The target is the Mut7-C RNAse domain-containing protein from the TACK group.

Target sequence: MKFVTNGMLGKLTRWLRMLGQDVEYSRSLDDKKLIEMAKTQRRILLTRDLKLYQQAMMHGVNAVLVEASTGPEKLADLARRFNFNLEIDVAVSRCPKCNTKIRFVPKDMVIDKVPKTTSTYYNEFWECPNCGQVYWRGAHWKRIEKTLREAREVLRKQ

Starting minibinder sequence: QEETEEMRRAREAALRRFDELKAAGNFEEAVEFFLEANDEQAEKFDLTPKEVMEDLFPAAARWVLRYLKQ

All structures and outcomes here are a model's predictions, plausible but unconfirmed by measurement.

Would Asp39Glu and Glu40Asp together, in binder helix 2, be expected to raise or lower binding relative to the starting design?

Raise it greatly, most likely, and this candidate becomes the incumbent, the design that further substitutions build on. The starting binder cannot be placed reliably on the target. Now Glu39 rests against target Trp136, Gly138, Ala139 and His140, hydrogen bonding to Trp136 and the backbone of the last two. Asp40 hydrogen bonds to target His140 and forms a salt bridge with Arg143. Charge is unchanged, so reach probably matters, though this comparison cannot credit either substitution alone.

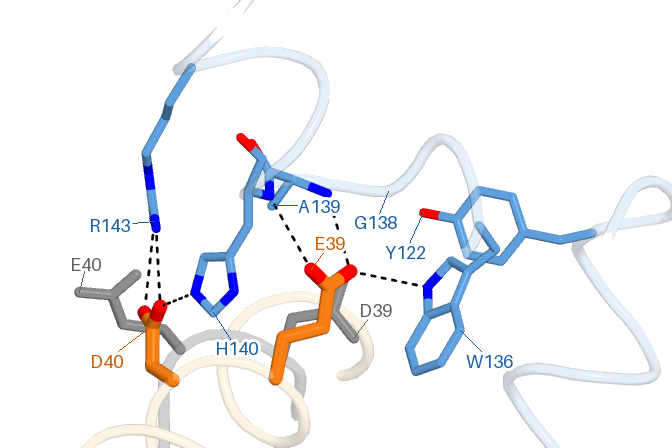
Asp39Glu and Glu40Asp, with old side chains gray, new ones orange, and target residues, including Trp136, His140 and Arg143, blue. These views use one predicted model apiece and draw its polar contacts as dashes; the text counts only contacts that most of the models share.

Is the Asp40Gln version predicted to be a better binder than the incumbent?

No, they are about on par, and Asp40 stays. Neutral glutamine gives up the bonds to target His140 and Arg143, only grazing Ala139 and Arg143. Binder Glu43 replaces Glu36 as a partner for that arginine, so neighbouring acids may compensate.

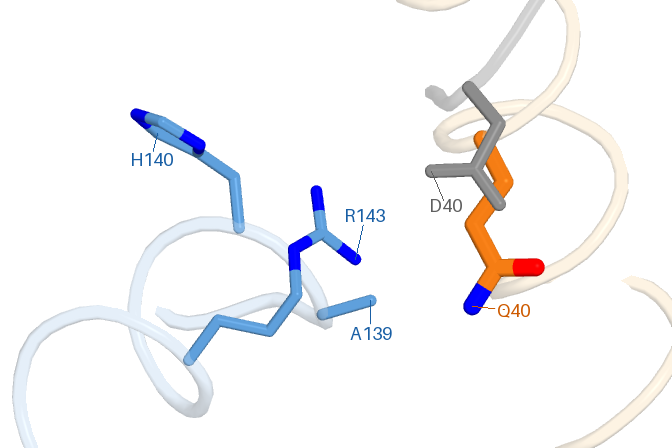
Asp40Gln beside target Ala139, His140 and Arg143.

What do Glu36Lys in helix 2 and Glu54Phe in helix 3 do to the modelled strength of the complex?

They weaken it sharply and are dropped. In the incumbent, Glu36 pairs with target Arg143, while Glu54 hydrogen bonds to target Thr117 and the backbone of Lys116 and Thr117. The candidate has no dependable placement. Charge repulsion, lost hydrogen bonds or both could be responsible.

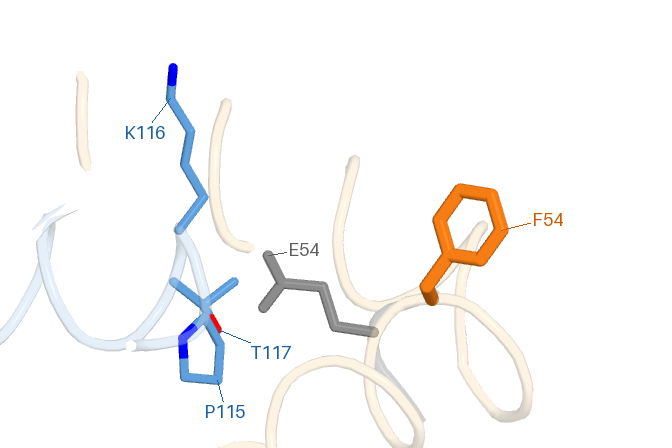
Glu54Phe with target Pro115, Lys116 and Thr117.

Would Glu54Gln be expected to raise or lower binding?

Neither; binding likely stays about the same, and Glu54 remains. Glutamine loses the hydrogen bonds and merely brushes target Pro115. New contacts may offset this, including binder Met53 against target Lys113 and binder Asp55 against target Pro115.

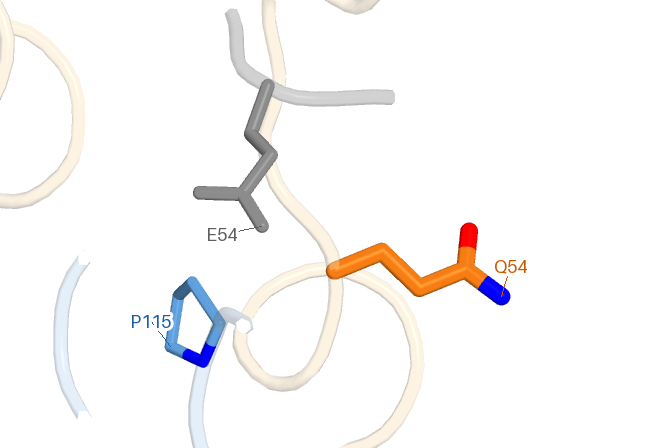
Glu54Gln near target Pro115, with the old binder laid onto the new pose.

Does Leu68Val, in helix 4, make a better binder than the incumbent?

No, a poorer one is predicted. Both side chains touch target Thr120 and Tyr121, so the contacts leave the loss unexplained. Perhaps the shorter valine fits less snugly.

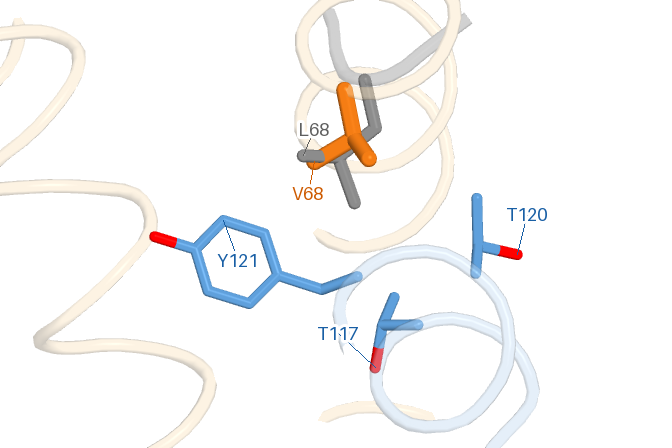
Leu68Val with target Thr117, Thr120 and Tyr121.

What does Leu68Arg do to the computed strength of the complex?

It weakens it, so leucine stays. Arginine still touches target Thr120 but trades packing against Tyr121 for a backbone hydrogen bond. Binder Val64 gains contact with that tyrosine, while binder Glu54 loses target Pro115 and Lys116. Together with the valine result, this suggests a preference for leucine's nonpolar bulk.

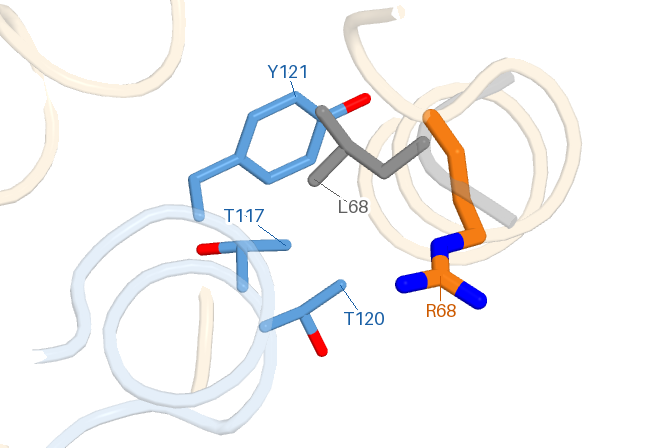
Leu68Arg with target Thr117, Thr120 and Tyr121.

Should Lys69Ser, in helix 4, raise or lower binding?

Raise it, most likely, and it is carried forward. Neither residue keeps a steady hold on the target, so direct contacts do not explain the gain.

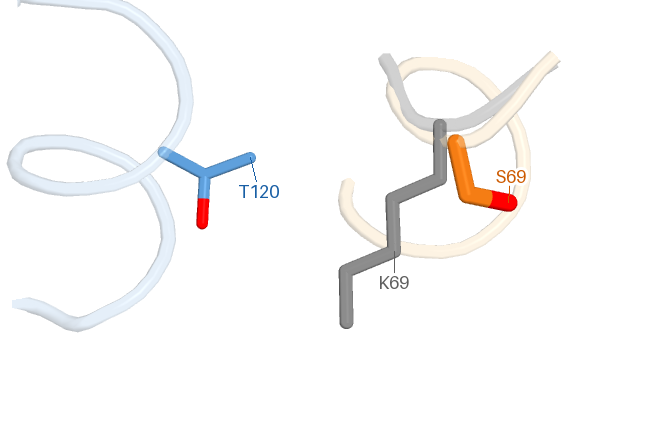
Lys69Ser near target Thr120.

Is the candidate with Phe34Met in helix 2 and Pro49Asp in helix 3 a better binder than the incumbent?

No, it is predicted to be far poorer and is set aside. The incumbent's Phe34 lies against target Thr117, and its Pro49 against target Pro115 and Trp136, whereas the candidate cannot be placed with confidence. Losing an aromatic ring or putting charge on a nonpolar patch could each hurt, but their effects cannot be separated.

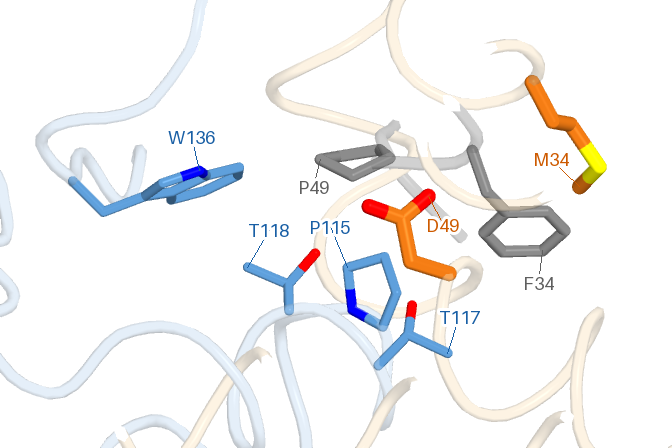
Phe34Met and Pro49Asp laid onto the earlier pose, with target Pro115, Thr117 and Trp136.

How does Glu54Leu affect the predicted strength of the complex?

It weakens it greatly, and Glu54 is retained. Leucine cannot reproduce glutamate's hydrogen bonds to target Lys116 and Thr117, and no reliable arrangement emerges. Since glutamine loses those bonds harmlessly, the trouble may instead be a nonpolar side chain at this position.

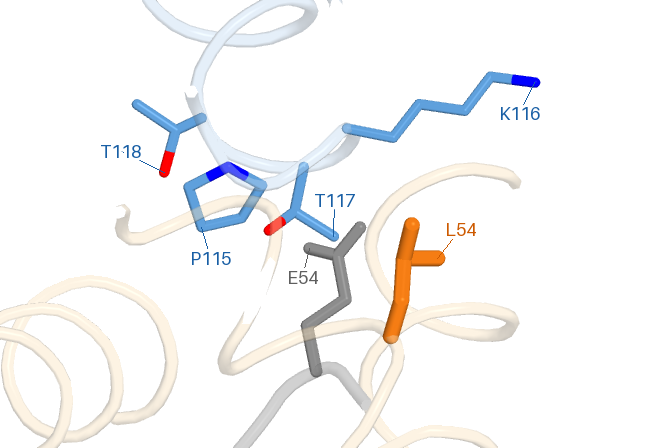
Glu54Leu laid onto the earlier pose, with target Pro115, Lys116 and Thr117.

Would Leu35His in helix 2, with Asp46Glu in the following loop, be expected to raise or lower binding?

Lower it, most likely, so neither is kept. Histidine preserves leucine's contacts with target Tyr121 and Tyr122 but loses Thr117, and Glu46 lacks aspartate's salt bridge to target Lys97. Binder Lys50 also lets go of target Asp112 and Val114. Either substitution could account for the decline.

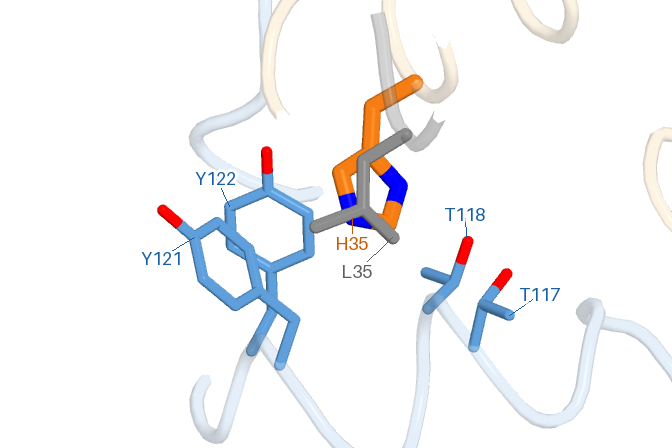
Leu35His with target Thr117, Tyr121 and Tyr122.

Is the version with Asp55Arg, in helix 3, predicted to bind better than the incumbent?

Yes, and it becomes the incumbent. Neither side chain consistently touches the target, so contacts offer no explanation. Reversing the charge might ease repulsion within this acidic binder.

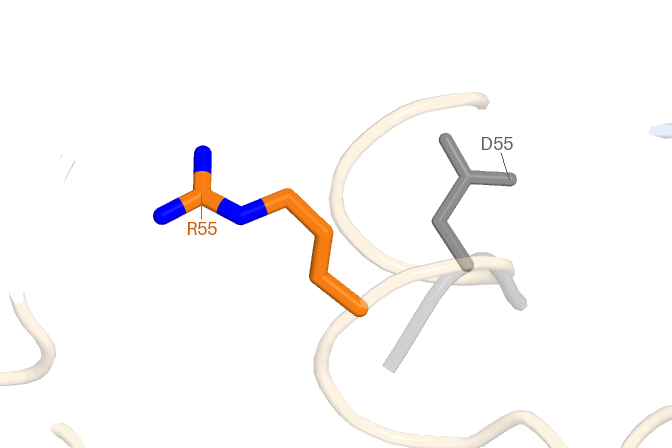
Asp55Arg, with no target residue close enough to draw.

What does Ala61His, in helix 4, do to the modelled strength of the complex?

It weakens it severely, so alanine stays. Ala61 only skims target Thr117, and with histidine the binder's placement becomes uncertain. There is probably too little room for a ring.

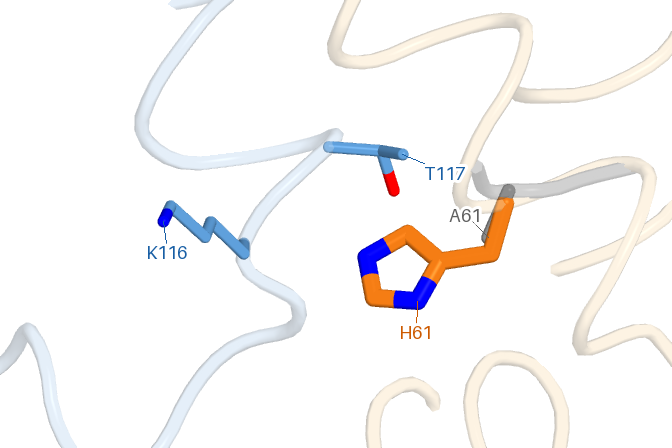
Ala61His laid onto the earlier pose, with target Lys116 and Thr117.

Would Glu39Asp be expected to raise or lower binding?

Lower it, most likely, and Glu39 remains. Aspartate scarcely reaches target Trp136, Gly138 and Ala139, and loses the hydrogen bonds to the backbone of Ala139 and His140. With the charge conserved, glutamate's extra methylene appears to be what delivers the carboxylate to that backbone.

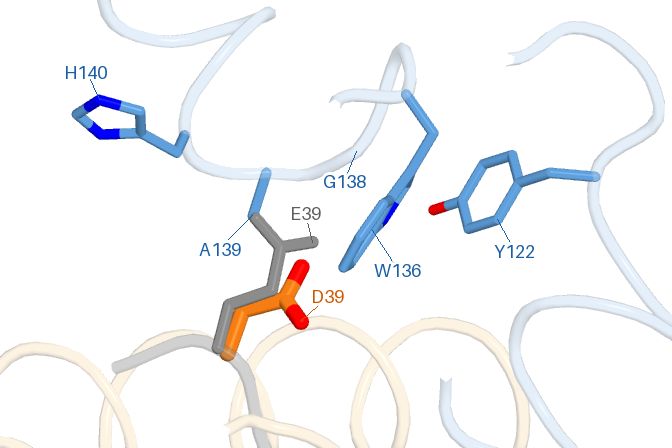
Glu39Asp with target Trp136, Gly138, Ala139 and His140.

Is the Glu36Asp candidate a better binder than the incumbent?

No, it is computed to be much poorer and is discarded. Glu36 touches target Ala139 and forms a salt bridge with Arg143, while the aspartate version finds no convincing position. Negative charge alone seems insufficient without the length.

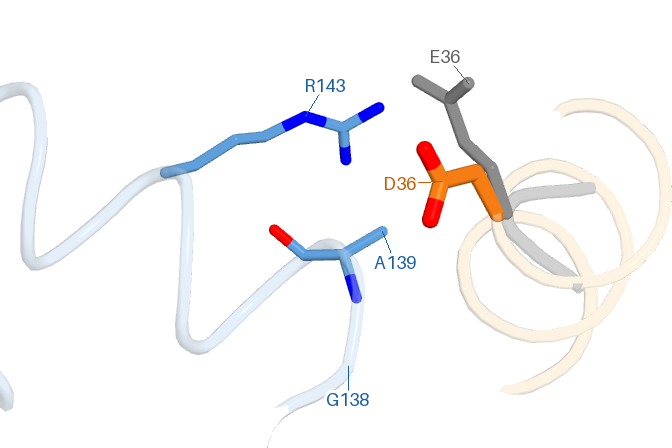
Glu36Asp laid onto the earlier pose, with target Gly138, Ala139 and Arg143.

What does Leu65Ala, in helix 4, do to the predicted strength of the complex?

It weakens it greatly, so leucine is kept. Leu65 nestles against target Lys116 and Thr117, and trimming it leaves the docking in doubt. Alanine is presumably too small to cover that surface.

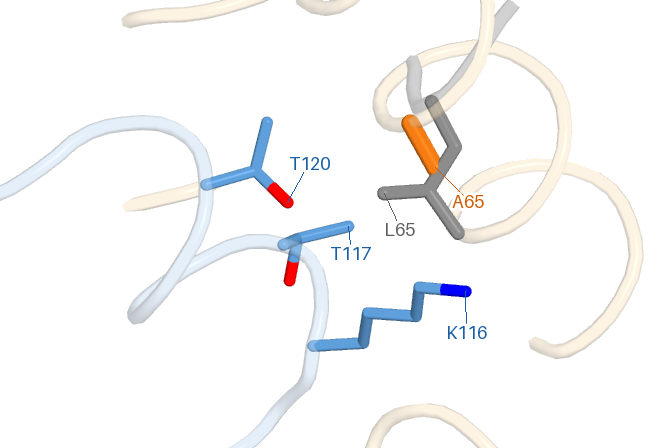
Leu65Ala laid onto the earlier pose, with target Lys116, Thr117 and Thr120.

Would Met53Glu, in helix 3, be expected to raise or lower binding?

Raise it, most likely, and this candidate takes over as incumbent. Glutamate keeps methionine's packing against target Pro115 and Thr117, and adds hydrogen bonds to Thr117 and the backbone of Lys116 and Thr117. Backbone NH groups at the start of a helix often lack partners, which may explain why a carboxylate suits this spot.

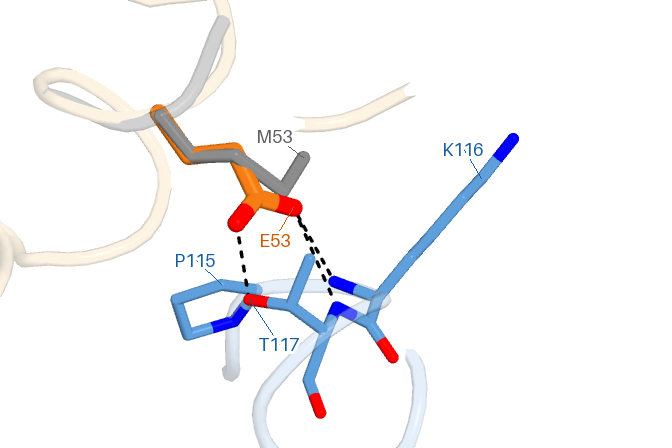
Met53Glu with target Pro115, Lys116 and Thr117.

Does Glu53Leu give a better binder than the incumbent?

No, a far poorer one is predicted, and it is dropped. Leucine still touches target Pro115 and Thr117 but loses glutamate's hydrogen bonds. Binder Glu39 and Asp40 also lose contacts with target His140, as does binder Lys50 with target Val114. Packing alone appears to be a poor replacement.

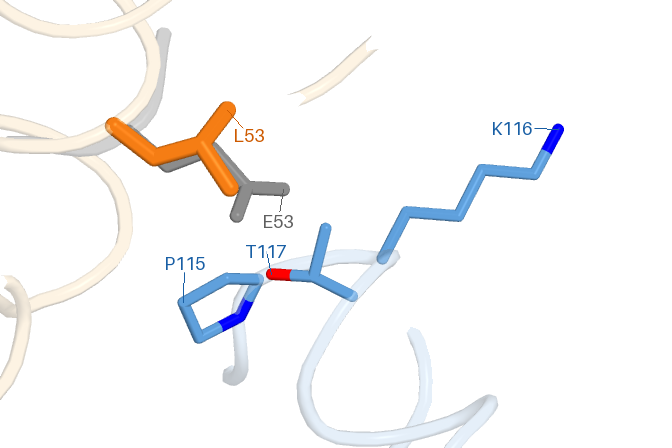
Glu53Leu with target Pro115, Lys116 and Thr117.

What does Glu53Gln do to the computed strength of the complex?

It weakens it, so Glu53 stays. Glutamine retains contact with target Pro115 and a hydrogen bond to Thr117, but loses the backbone bonds and the packing against Thr117. As the two side chains are similar in size, the carboxylate itself probably matters.

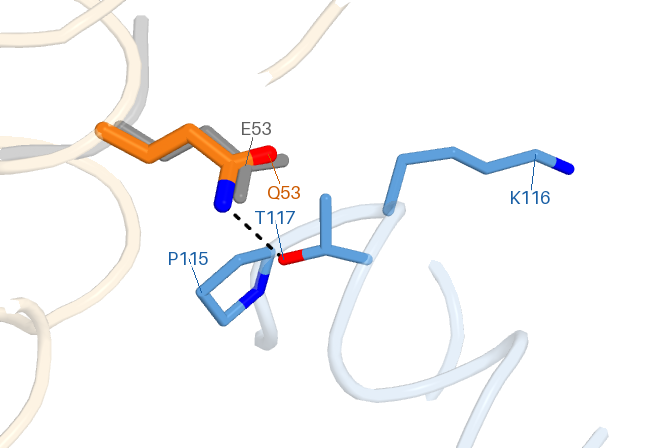
Glu53Gln with target Pro115, Lys116 and Thr117.

Would Lys50Asp, in helix 3, be expected to raise or lower binding?

Lower it, most likely, and lysine is retained. Lys50 lies along target Val114 and Pro115 and hydrogen bonds to the backbone of Asp112, whereas aspartate makes no lasting contact. Binder Pro49 also shifts from target Trp136 to Val114. A short acid probably lacks both the reach and the hydrogen bond donor this site uses.

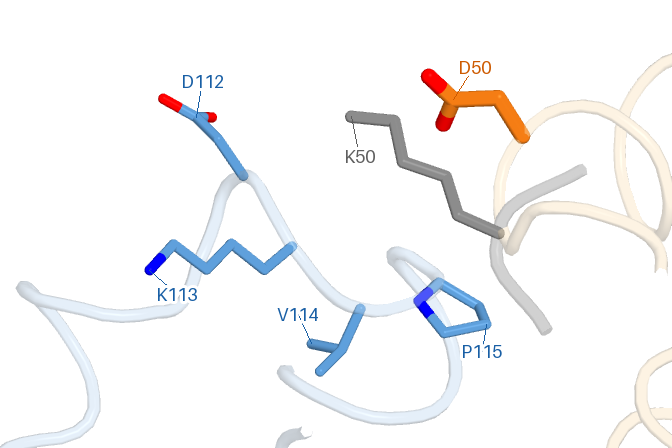
Lys50Asp with target Asp112, Lys113, Val114 and Pro115.

Which candidate comes out best overall?

The one carrying Asp39Glu, Glu40Asp, Met53Glu, Asp55Arg and Lys69Ser. It has a confidently modelled interface and is predicted to bind far better than the starting design.

Its sequence is: QEETEEMRRAREAALRRFDELKAAGNFEEAVEFFLEANEDQAEKFDLTPKEVEERLFPAAARWVLRYLSQ

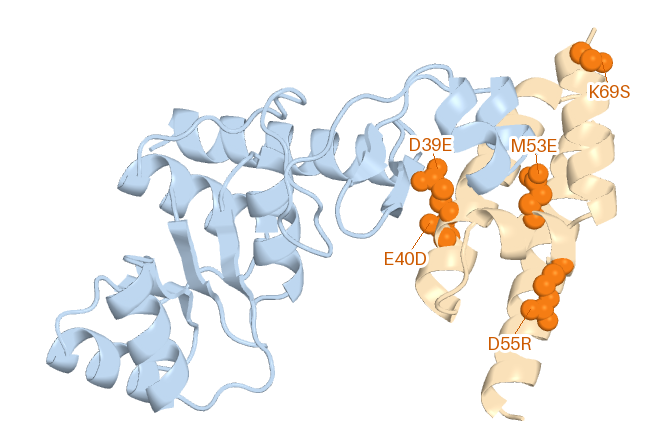
The final complex, with the target pale blue, the binder pale orange, and side chains that differ from the start as orange spheres.

What does this target want from a binder?

The predictions favor glutamates at binder positions 39 and 53, reaching the target backbone at Ala139 and His140 and at Lys116 and Thr117, respectively. They also favor glutamate at 36, paired with target Arg143. Binder Asp40 and Glu43 add bonds to target His140, though position 40 tolerates glutamine.

Around target Thr117 and Tyr121, they favor nonpolar packing, most clearly from binder Leu65 and Leu68. Binder Lys50 supplies a long hydrogen bond donor for the backbone of target Asp112. Binder Phe34, Leu35 and Pro49 also line the interface, but are varied only in paired substitutions. Away from steady contacts, Arg55 and Ser69 are preferred on the binder.

The predictions argue against shortening binder residues 36, 39, 65 or 68, and against histidine at 61, arginine at 68, aspartate at 50, a neutral side chain at 53 or a nonpolar one at 54.